# Reading an antibody interface with an Smr domain-containing protein

The target is an Smr domain-containing protein from a Spirochaetota bacterium, possibly a single domain of it: MIKGNTDNSDEYIIIELSDTIDLHCFHPKDIKGILDEFLDNALTKRYKKVEIIHGKGKSVNKSIVHNYLKQDPRIINFFDKPGNWGTTVVILKNGE

The starting binder is an antibody Fv: VH: EVQLVESGGGLVQPGGSLRLSCAASGFVFIFARIHWVRQAPGKGLEWVGWINPNEGETDYADSVKGRFTISADTSKNTAYLQMNSLRAEDTAVYYCARLTMRSGYWGQGTLVTVSS VL: DIQMTQSPSSLSASVGDRVTITCRASQDVDFELAWYQQKPGKAPKLLIYSADRLQSGVPSRFSGSGSGTDFTLTISSLQPEDFATYYCQQARSPLRTFGQGTKVEIK

Predicted starting complex, target first:
């Protein structure tokens, strides 16, 4: 699980590189860039599925994430995690 | 706006050392793999190495392994390229860059000249 | 390492010409191929990502095609500002290797 810095300091909450990223604390302007790096790393590691935590409902971050995923050729499909609308499950194009 | 600014280039003798800096802004530094790419005068682009500032993971081109070290200071949003045992063939403009599958942001470059 | 070989290494063309540059990867890179333009004294500028996706702000006369190991950059009607050196770059591996470059010059 990866968490980010939510202010302008070098203060960091625990960052754990994996198949899940938590974006709910990040400024909307940073989301696209973070997803570029996260998905790059996930595809490099040959993950077939990742999860993106963005918050429930029609949050600004959820909107940005879903619009990003719709336009990304690396994505086969994405959907709300059952029972957890604050998380999007993403199925990656992982070769074969 | 994504910005990357290299500094620290200059003239150095063969066998010498030099440290380059890459000051980053406009993105969340700890998530970004930072690449160093160089270009010898009149030649093409040559990838040098990368760092993942989050974990400090690095990798290098064979031509520089054992001589160059990439590091990062997350408190300053800055990556470094420490170049040791410099050779004439290391003469180049050195760029730092963010190179994802969907984006490519580059600094302006800093010139390193290795000459007697 | 994934080796990238561009062809031709240089070409001469006139304004209005259709220009085609090819890039071959030593291993399958799927669609993960970028094209850059570089003018003297300047950093490279991204033109095409993911083999065929045009970067924002890049004129539509630029296009990319291919997948796997063989890729093509096309400039449909060369303009004066397009005289530059072009590089392909694979993005499949974190080791971002580049082609040798193709210099496009005025005929």
């Amino acid at each position: 699980m990866i968490k980010g810095n939510t202010d302008n300091s070098d203060e960091y909450i625990i960052i754990e590189l994996s198949d899940t990223i938590d974006l709910h604390c990040f400024h909307p302007k940073d989301i696209k860039g973070i997803l570029d790096e996260f998905l790059d790393n996930a595809l490099t590691k040959r993950y077939k599925k990742v999860e993106i935590i963005h918050g429930k409902g029609k949050s600004v971050n959820k909107s940005i994430v879903h619009n990003y995923l719709k336009q990304d050729p690396r994505i086969i499909n994405f959907f709300d995690k059952p029972g957890n609308w604050g998380t999007t499950v993403v199925i990656l194009k992982n070769g074969e | 706006e994504v910005q990357l600014v290299e500094s620290g280039g200059g003239l150095v003798q063969p066998g010498g050392s030099l440290r380059l800096s890459c000051a980053a802004s406009g993105f969340v530094f700890i998530f970004a793999r930072i690449h160093w790419v160089r270009q010898a005068p009149g030649k093409g682009l040559e990838w040098v190495g990368w760092i993942n500032p989050n974990e400090g993971e690095t990798d290098y081109a064979d031509s520089v392994k054992g001589r160059f070290t990439i590091s990062a200071d997350t408190s300053k949003n800055t990556a470094y390229l420490q170049m040791n045992s410099l050779r004439a063939e290391d003469t180049a403009v050195y760029y730092c860059a963010r190179l994802t599958m969907r984006s490519g942001y580059w600094g302006q470059g800093t010139l390193v000249t290795v000459s007697s | 390492d994934i080796q990238m070989t561009q062809s031709p290494s240089s070409l001469s063309a006139s304004v209005g010409d259709r220009v085609t540059i090819t890039c071959r990867a030593s291993q399958d890179v799927d669609f993960e191929l970028a094209w850059y333009q570089q003018k003297p004294g300047k950093a490279p500028k991204l033109l095409i990502y993911s083999a065929d996706r045009l970067q924002s702000g890049v004129p539509s006369r630029f296009s990319g095609s291919g997948s796997g190991t063989d890729f093509t950059l096309t400039i449909s009607s060369l303009q004066p500002e397009d005289f530059a050196t072009y590089y392909c770059q694979q993005a499949r591996s974190p080791l971002r290797t580049f082609g040798q470059g193709t210099k496009v010059e005025i005929k």

The site centers on a helical stretch of the target carrying the acids Asp36, Glu37 and Asp40. Nearby lie a hydrophobic patch (Ile21, Phe26, Ile34) and a loop (Asp72, Pro73, Arg74).

All structures and binding effects here are computed predictions, not measurements. Numbering is sequential along each chain and follows no antibody scheme. Binder residues are marked heavy-chain or light-chain, and all others are the target's.

## The hydrophobic patch and the charged contacts

Q: Heavy-chain Phe31, in CDR-H1, rests against target Ile2, Ile21, Phe26 and Ile34. What does heavy-chain Phe31Val do?

A: Predicted binding is about unchanged, and the starting design stays. Valine reaches only Ile34, suggesting that the ring's wider coverage is dispensable.

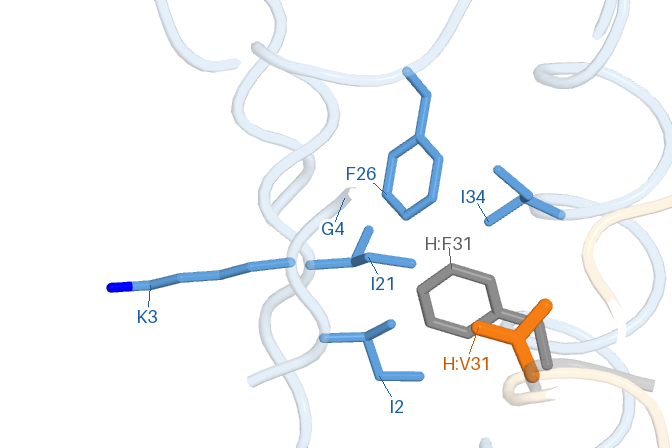
Heavy-chain Phe31Val, old side chain gray and new one orange, is shown with target Ile2, Ile21, Phe26 and Ile34 in blue. Here and below, any dashes link polar atoms that lie close in one sampled model; the text counts only contacts that most of the models share.

Q: Heavy-chain Val28 touches target Asp30 and Ile34. Heavy-chain Arg102, in CDR-H3, lies against Tyr68 and Arg74 and forms a salt bridge with Asp72. What follows from heavy-chain Val28Gly plus Arg102Tyr?

A: The variant is expected to be a much weaker binder. It cannot be placed reliably on the target, so contacts offer no explanation.

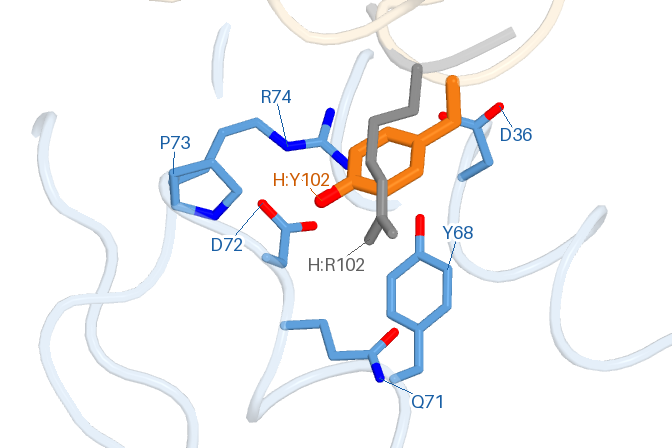
Heavy-chain Arg102Tyr is shown with target Tyr68, Asp72 and Arg74.

Q: Heavy-chain Arg102 pairs with target Asp72, and light-chain Arg96, in CDR-L3, with Asp40. How does heavy-chain Arg102Lys with light-chain Arg96Tyr fare?

A: The pair is predicted to diminish binding. Lysine keeps the Asp72 salt bridge but loses the packing against Tyr68 and Arg74, while tyrosine offers Asp40 only a neutral hydrogen bond. Either change could be responsible.

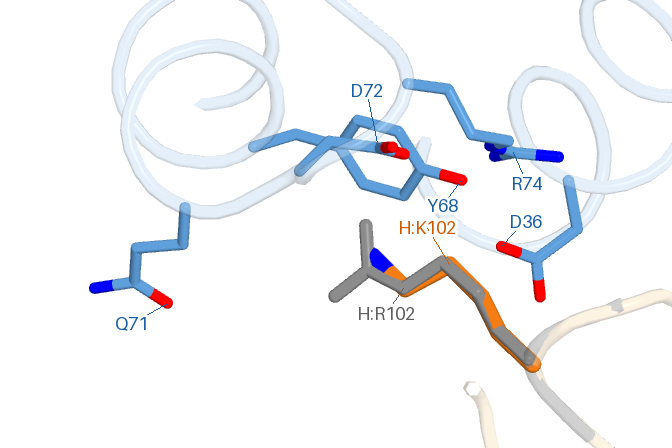
Heavy-chain Arg102Lys appears beside target Tyr68, Asp72 and Arg74.

Q: What if light-chain Arg96Leu alone replaces the arginine paired with target Asp40?

A: A weaker binder is expected. Leucine makes no lasting target contact, so the lost salt bridge is the likely cause.

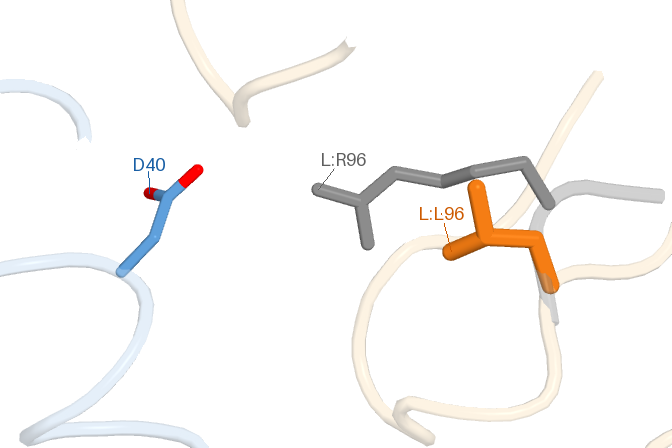
Light-chain Arg96Leu is drawn with target Asp40.

## Around target Pro73 and Arg74

Q: Light-chain Arg53, in CDR-L2, leans on target Pro73. What is the effect of light-chain Arg53His?

A: It is predicted to boost binding and is carried forward. Histidine still meets Pro73. Heavy-chain Thr100 and Ser103 gain hydrogen bonds to Asp36, and the threonine's packing moves from Glu37 to Asp40. A shorter, mostly neutral side chain near the Arg74 loop may let CDR-H3 settle better.

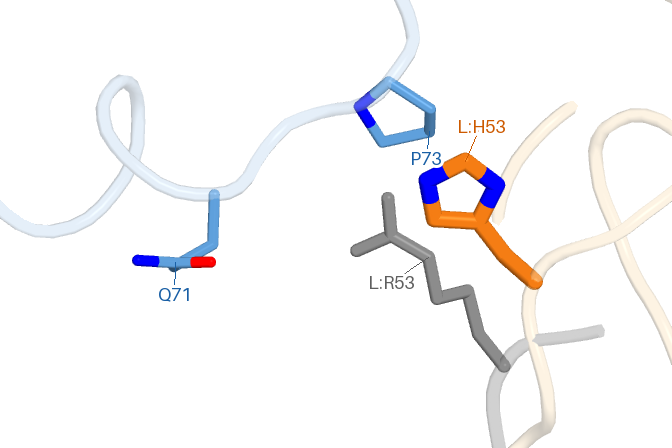
Light-chain Arg53His is shown with target Gln71 and Pro73.

Q: Heavy-chain Met101 touches target Leu43 and Arg74 and makes a backbone hydrogen bond to Asp40. Light-chain Arg92 sits near the similarly charged Arg46. What comes of heavy-chain Met101Tyr with light-chain Arg92Tyr?

A: Against the best design so far, this is expected to be a much weaker binder. The light-chain tyrosine gains packing and a backbone hydrogen bond with Arg46. The heavy-chain tyrosine keeps Asp40 and Arg74 but loses Leu43, and heavy-chain Thr100 loses its bond to Asp36. Crowding in CDR-H3 is plausible, though neither edit is isolated.

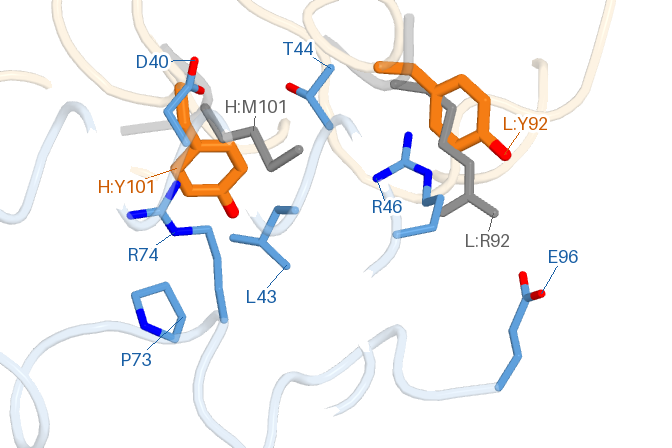
Heavy-chain Met101Tyr and light-chain Arg92Tyr appear with target Asp40, Leu43, Arg46 and Arg74.

## CDR-H1 and the CDR3 loops

Q: Heavy-chain Phe31 now covers target Ile13, Ile15 and the hydrophobic patch, while heavy-chain Arg102 engages Tyr68, Asp72 and Arg74. What do heavy-chain Phe31Gly and Arg102Ala do together?

A: They are predicted to diminish binding. Glycine only grazes Ile15 and Glu37, and alanine hardly reaches Asp36 and Arg74. The cost probably reflects lost packing, the lost Asp72 salt bridge, or both.

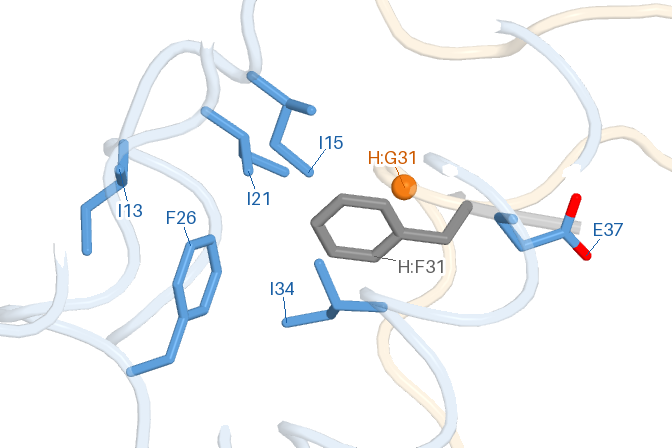
Heavy-chain Phe31Gly is drawn with target Ile13, Ile15, Ile21, Phe26 and Ile34.

Q: With heavy-chain Phe31 on that same surface and light-chain Pro94 against target Thr44, how does heavy-chain Phe31Asp plus light-chain Pro94Tyr fare?

A: A far weaker binder is expected, with no dependable model of the complex. A charge facing hydrophobic residues may be costly, as may replacing a loop-stiffening proline.

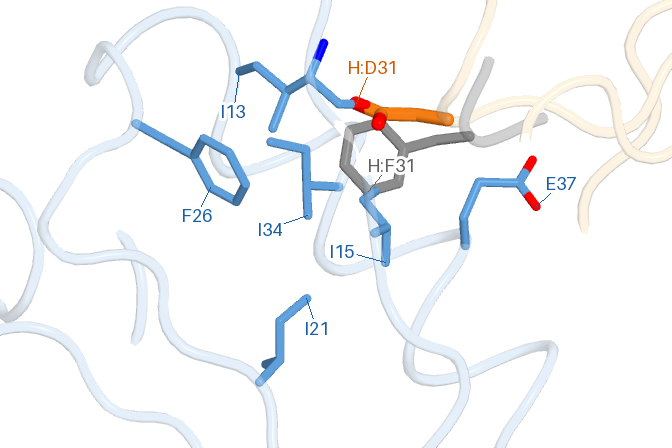
Heavy-chain Phe31Asp is shown with target Ile21, Phe26 and Ile34.

## CDR-L1 and the surface near target Lys93

Q: Heavy-chain Met101 contacts target Asp40, Leu43 and Arg74, and light-chain Asp30 just brushes Lys93 and Gly95. What happens with heavy-chain Met101Ser and light-chain Asp30Ser?

A: The variant is expected to be a stronger binder, and both edits join the best design so far. The heavy-chain serine keeps only the backbone bond to Asp40, and the light-chain serine has no persistent contact. Reduced crowding might help, but the contacts do not explain the gain.

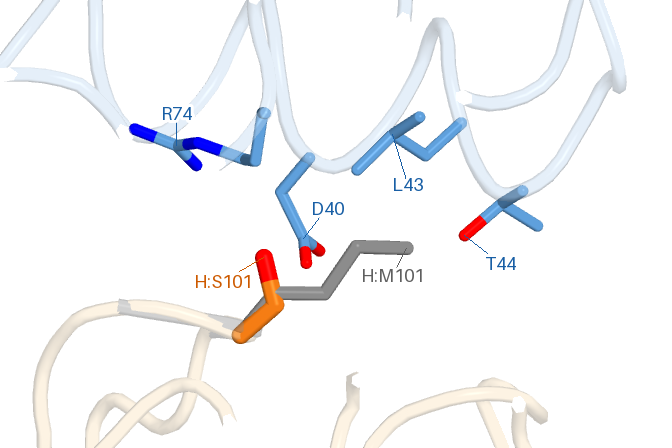
Heavy-chain Met101Ser appears with target Asp40, Leu43 and Arg74.

Q: Light-chain Phe31 lies against target Arg74 and Lys93. What does light-chain Phe31Leu do?

A: This edit is predicted to diminish binding sharply. Leucine touches Pro73 instead, heavy-chain Thr100 loses its Asp36 bond, and light-chain Glu32 comes near the likewise negative Asp40. A flat aromatic ring probably suits the long, positive side chains of Arg74 and Lys93 better than branched leucine does.

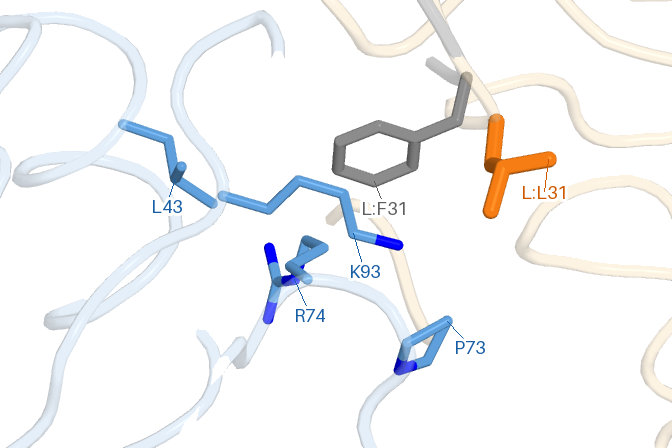
Light-chain Phe31Leu is shown with target Pro73, Arg74 and Lys93.

## The acidic helix and its flanks

Q: Heavy-chain Phe31 covers the hydrophobic patch. Heavy-chain Arg33 makes a backbone hydrogen bond to target Glu37, a salt bridge with Asp40 and a hydrogen bond to Asn41. What follows from heavy-chain Phe31Val plus Arg33His?

A: The result is expected to be a weaker binder. Valine retains only Ile34, while histidine bonds to Glu37 but gives up Asp40 and Asn41. Since the valine alone is tolerated in the starting design, histidine is the likelier cause, perhaps through the missing Asn41 bond.

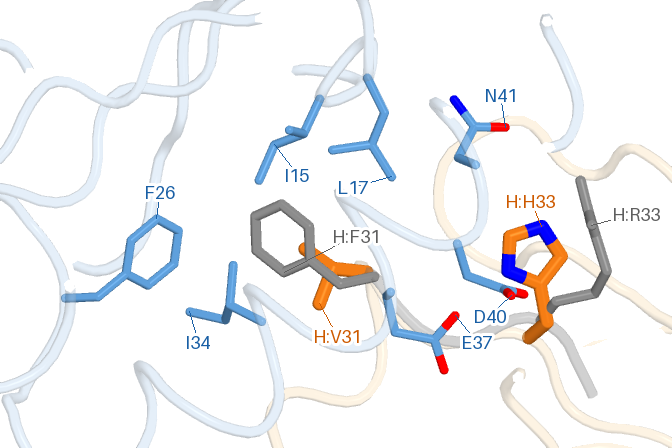
Heavy-chain Phe31Val and Arg33His appear with target Ile34, Glu37, Asp40 and Asn41.

Q: Heavy-chain Thr100 sits against target Asp36 and Asp40, hydrogen-bonding to the former, and light-chain His53 touches Pro73. How does heavy-chain Thr100Asn with light-chain His53Trp fare?

A: Together they are predicted to diminish binding. Tryptophan adds contact with Gln71. Asparagine bonds to Glu37 in place of Asp36, and the bonds from heavy-chain Ser103 to Asp36 and heavy-chain Arg33 to Glu37 disappear. This disturbed network may account for the loss.

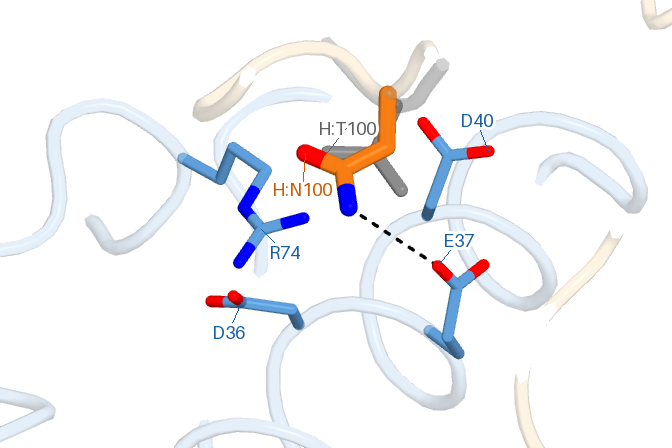
Heavy-chain Thr100Asn is drawn with target Asp36, Glu37 and Asp40.

Q: Heavy-chain Phe31 spans target Ile15, Leu17 and the hydrophobic patch, while light-chain His53 meets Pro73. What about heavy-chain Phe31Val with light-chain His53Tyr?

A: Binding is expected to stay about level, and neither edit is kept. Valine holds Ile34 and tyrosine holds Pro73, which appears to be enough at these positions.

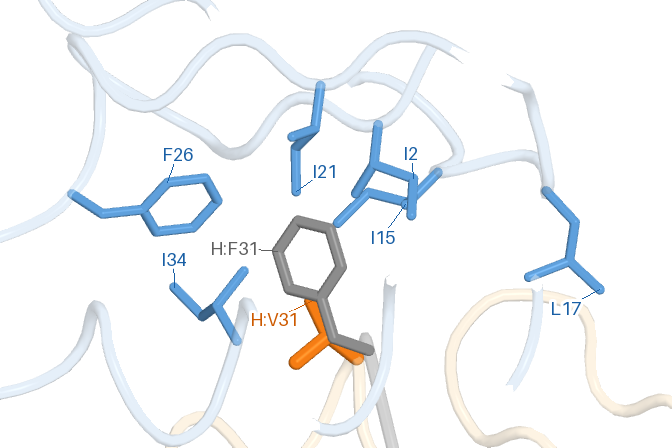
Heavy-chain Phe31Val is shown with target Ile15, Leu17, Ile21, Phe26 and Ile34.

Q: Heavy-chain Ala32 touches target Glu37, and heavy-chain Ser101 makes a backbone bond to Asp40. What do heavy-chain Ala32Gly and Ser101Trp bring?

A: The variant is expected to be a weaker binder. Glycine scarcely reaches Glu37, while tryptophan bonds to Asp36 and Tyr68 and spreads over the Arg74 loop. The binder shifts, breaking the bonds from heavy-chain Arg33 to Asn41 and heavy-chain Thr100 to Asp36. The large ring may win its contacts by displacing its neighbors.

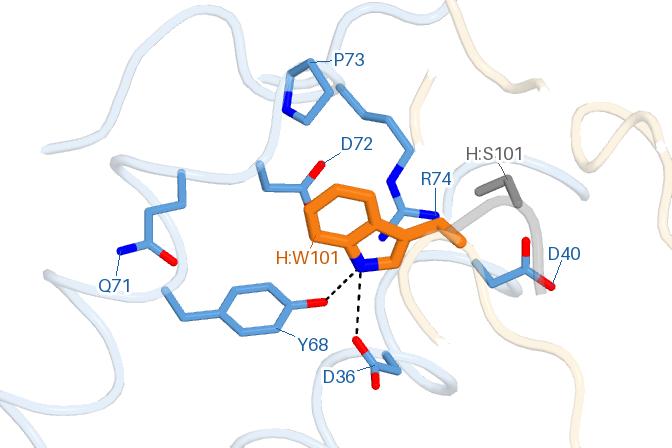
Heavy-chain Ser101Trp appears with target Asp36, Asp40, Tyr68 and Arg74.

Q: Heavy-chain Arg33 engages target Glu37, Asp40 and Asn41, and light-chain Glu32 grazes Leu43. What results from heavy-chain Arg33Asn with light-chain Glu32Leu?

A: The pair is predicted to boost binding and joins the best design so far. Asparagine gives up the Asp40 salt bridge but keeps the Glu37 and Asn41 bonds, and leucine still only skims Leu43. Heavy-chain Ser101 gains a hydrogen bond to Asp40, as does light-chain Arg92 to the Leu43 backbone. Removing a negative charge near the acidic helix may help, though the credit cannot be divided.

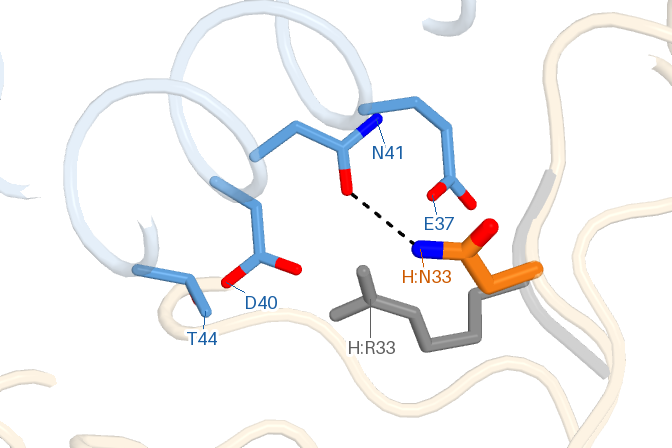
Heavy-chain Arg33Asn is drawn with target Glu37, Asp40 and Asn41.

Q: Heavy-chain Arg102 bonds to target Tyr68, pairs with Asp72 and lies against Arg74. Light-chain Arg92 touches Arg46 and bonds to Asn94 and the Leu43 backbone. How does heavy-chain Arg102Phe with light-chain Arg92Lys fare?

A: A much weaker binder is expected. Phenylalanine contacts Asp36, Tyr68 and the Arg74 loop without polar bonds, and lysine is left only with its closeness to the positive Arg46. Both positions lose bonds made by arginine, which probably outweighs the added packing.

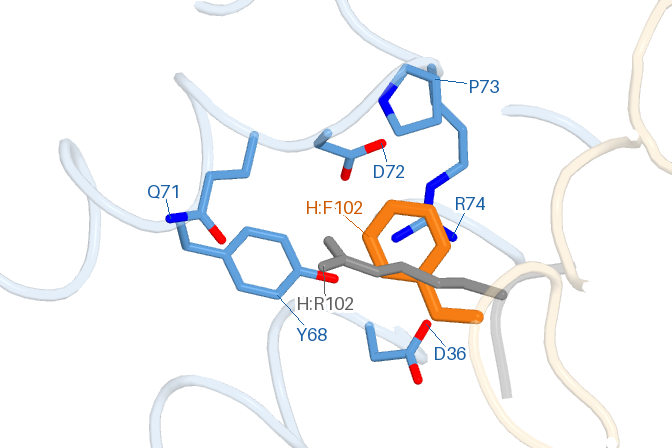
Heavy-chain Arg102Phe is shown with target Tyr68, Asp72, Pro73 and Arg74.

Q: Heavy-chain Leu99 lightly contacts target Asp40, and heavy-chain Ser101 now hydrogen-bonds to Asp40 and Arg74. What do heavy-chain Leu99Glu and Ser101Leu do?

A: They are predicted to diminish binding greatly. Glutamate stays at the edge of Asp40, while the new leucine keeps the backbone bond but trades serine's other bonds for packing against Asp40, Leu43 and Arg74. Repulsion between acids and loss of the hydroxyl are both plausible causes.

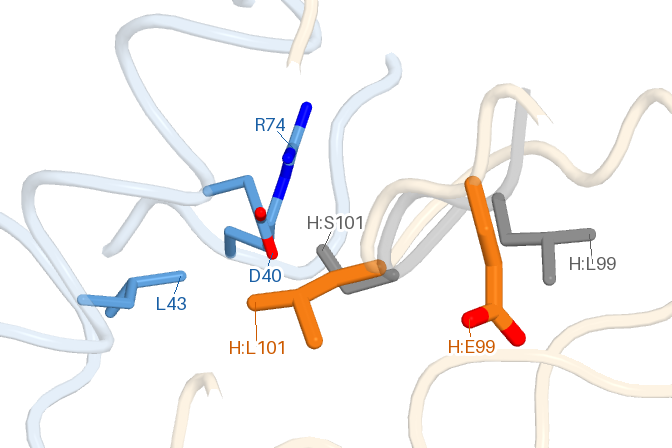
Heavy-chain Leu99Glu and Ser101Leu appear with target Asp40, Leu43 and Arg74.

## The whole interface

The overall best design carries heavy-chain Arg33Asn and Met101Ser with light-chain Asp30Ser, Glu32Leu and Arg53His. It is expected to be a much stronger binder than the starting design.

Its sequence is: VH: EVQLVESGGGLVQPGGSLRLSCAASGFVFIFANIHWVRQAPGKGLEWVGWINPNEGETDYADSVKGRFTISADTSKNTAYLQMNSLRAEDTAVYYCARLTSRSGYWGQGTLVTVSS VL: DIQMTQSPSSLSASVGDRVTITCRASQDVSFLLAWYQQKPGKAPKLLIYSADHLQSGVPSRFSGSGSGTDFTLTISSLQPEDFATYYCQQARSPLRTFGQGTKVEIK

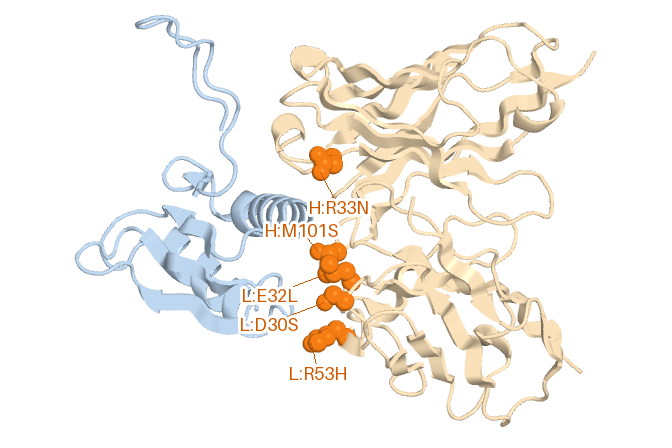
The final complex shows the target in pale blue and the binder in pale orange, with side chains that differ from the start as orange spheres.

Along the target's acidic helix, the predictions favor compact polar side chains: heavy-chain Thr100 and Ser103 at Asp36, heavy-chain Ser101 at Asp40, and heavy-chain Asn33 at Asn41. Salt bridges accompany them, from light-chain Arg96 to Asp40 and from heavy-chain Arg98, which no variant changes, to Glu37.

On the flanks, they favor an aromatic light-chain Phe31 against Arg74 and Lys93, and histidine over arginine at light-chain position 53, where tyrosine also seems acceptable. The hydrophobic patch takes either phenylalanine or valine at heavy-chain position 31. Heavy-chain Arg102 and light-chain Arg92 appear worth keeping for their polar bonds, although they are only ever changed alongside another edit.

The clearest edits to avoid are light-chain Phe31Leu and Arg96Leu, each predicted to diminish binding alone. With less certainty, paired edits argue against bulk at heavy-chain position 101, acids at heavy-chain positions 31 and 99, and glycine in place of the contacting side chains of CDR-H1.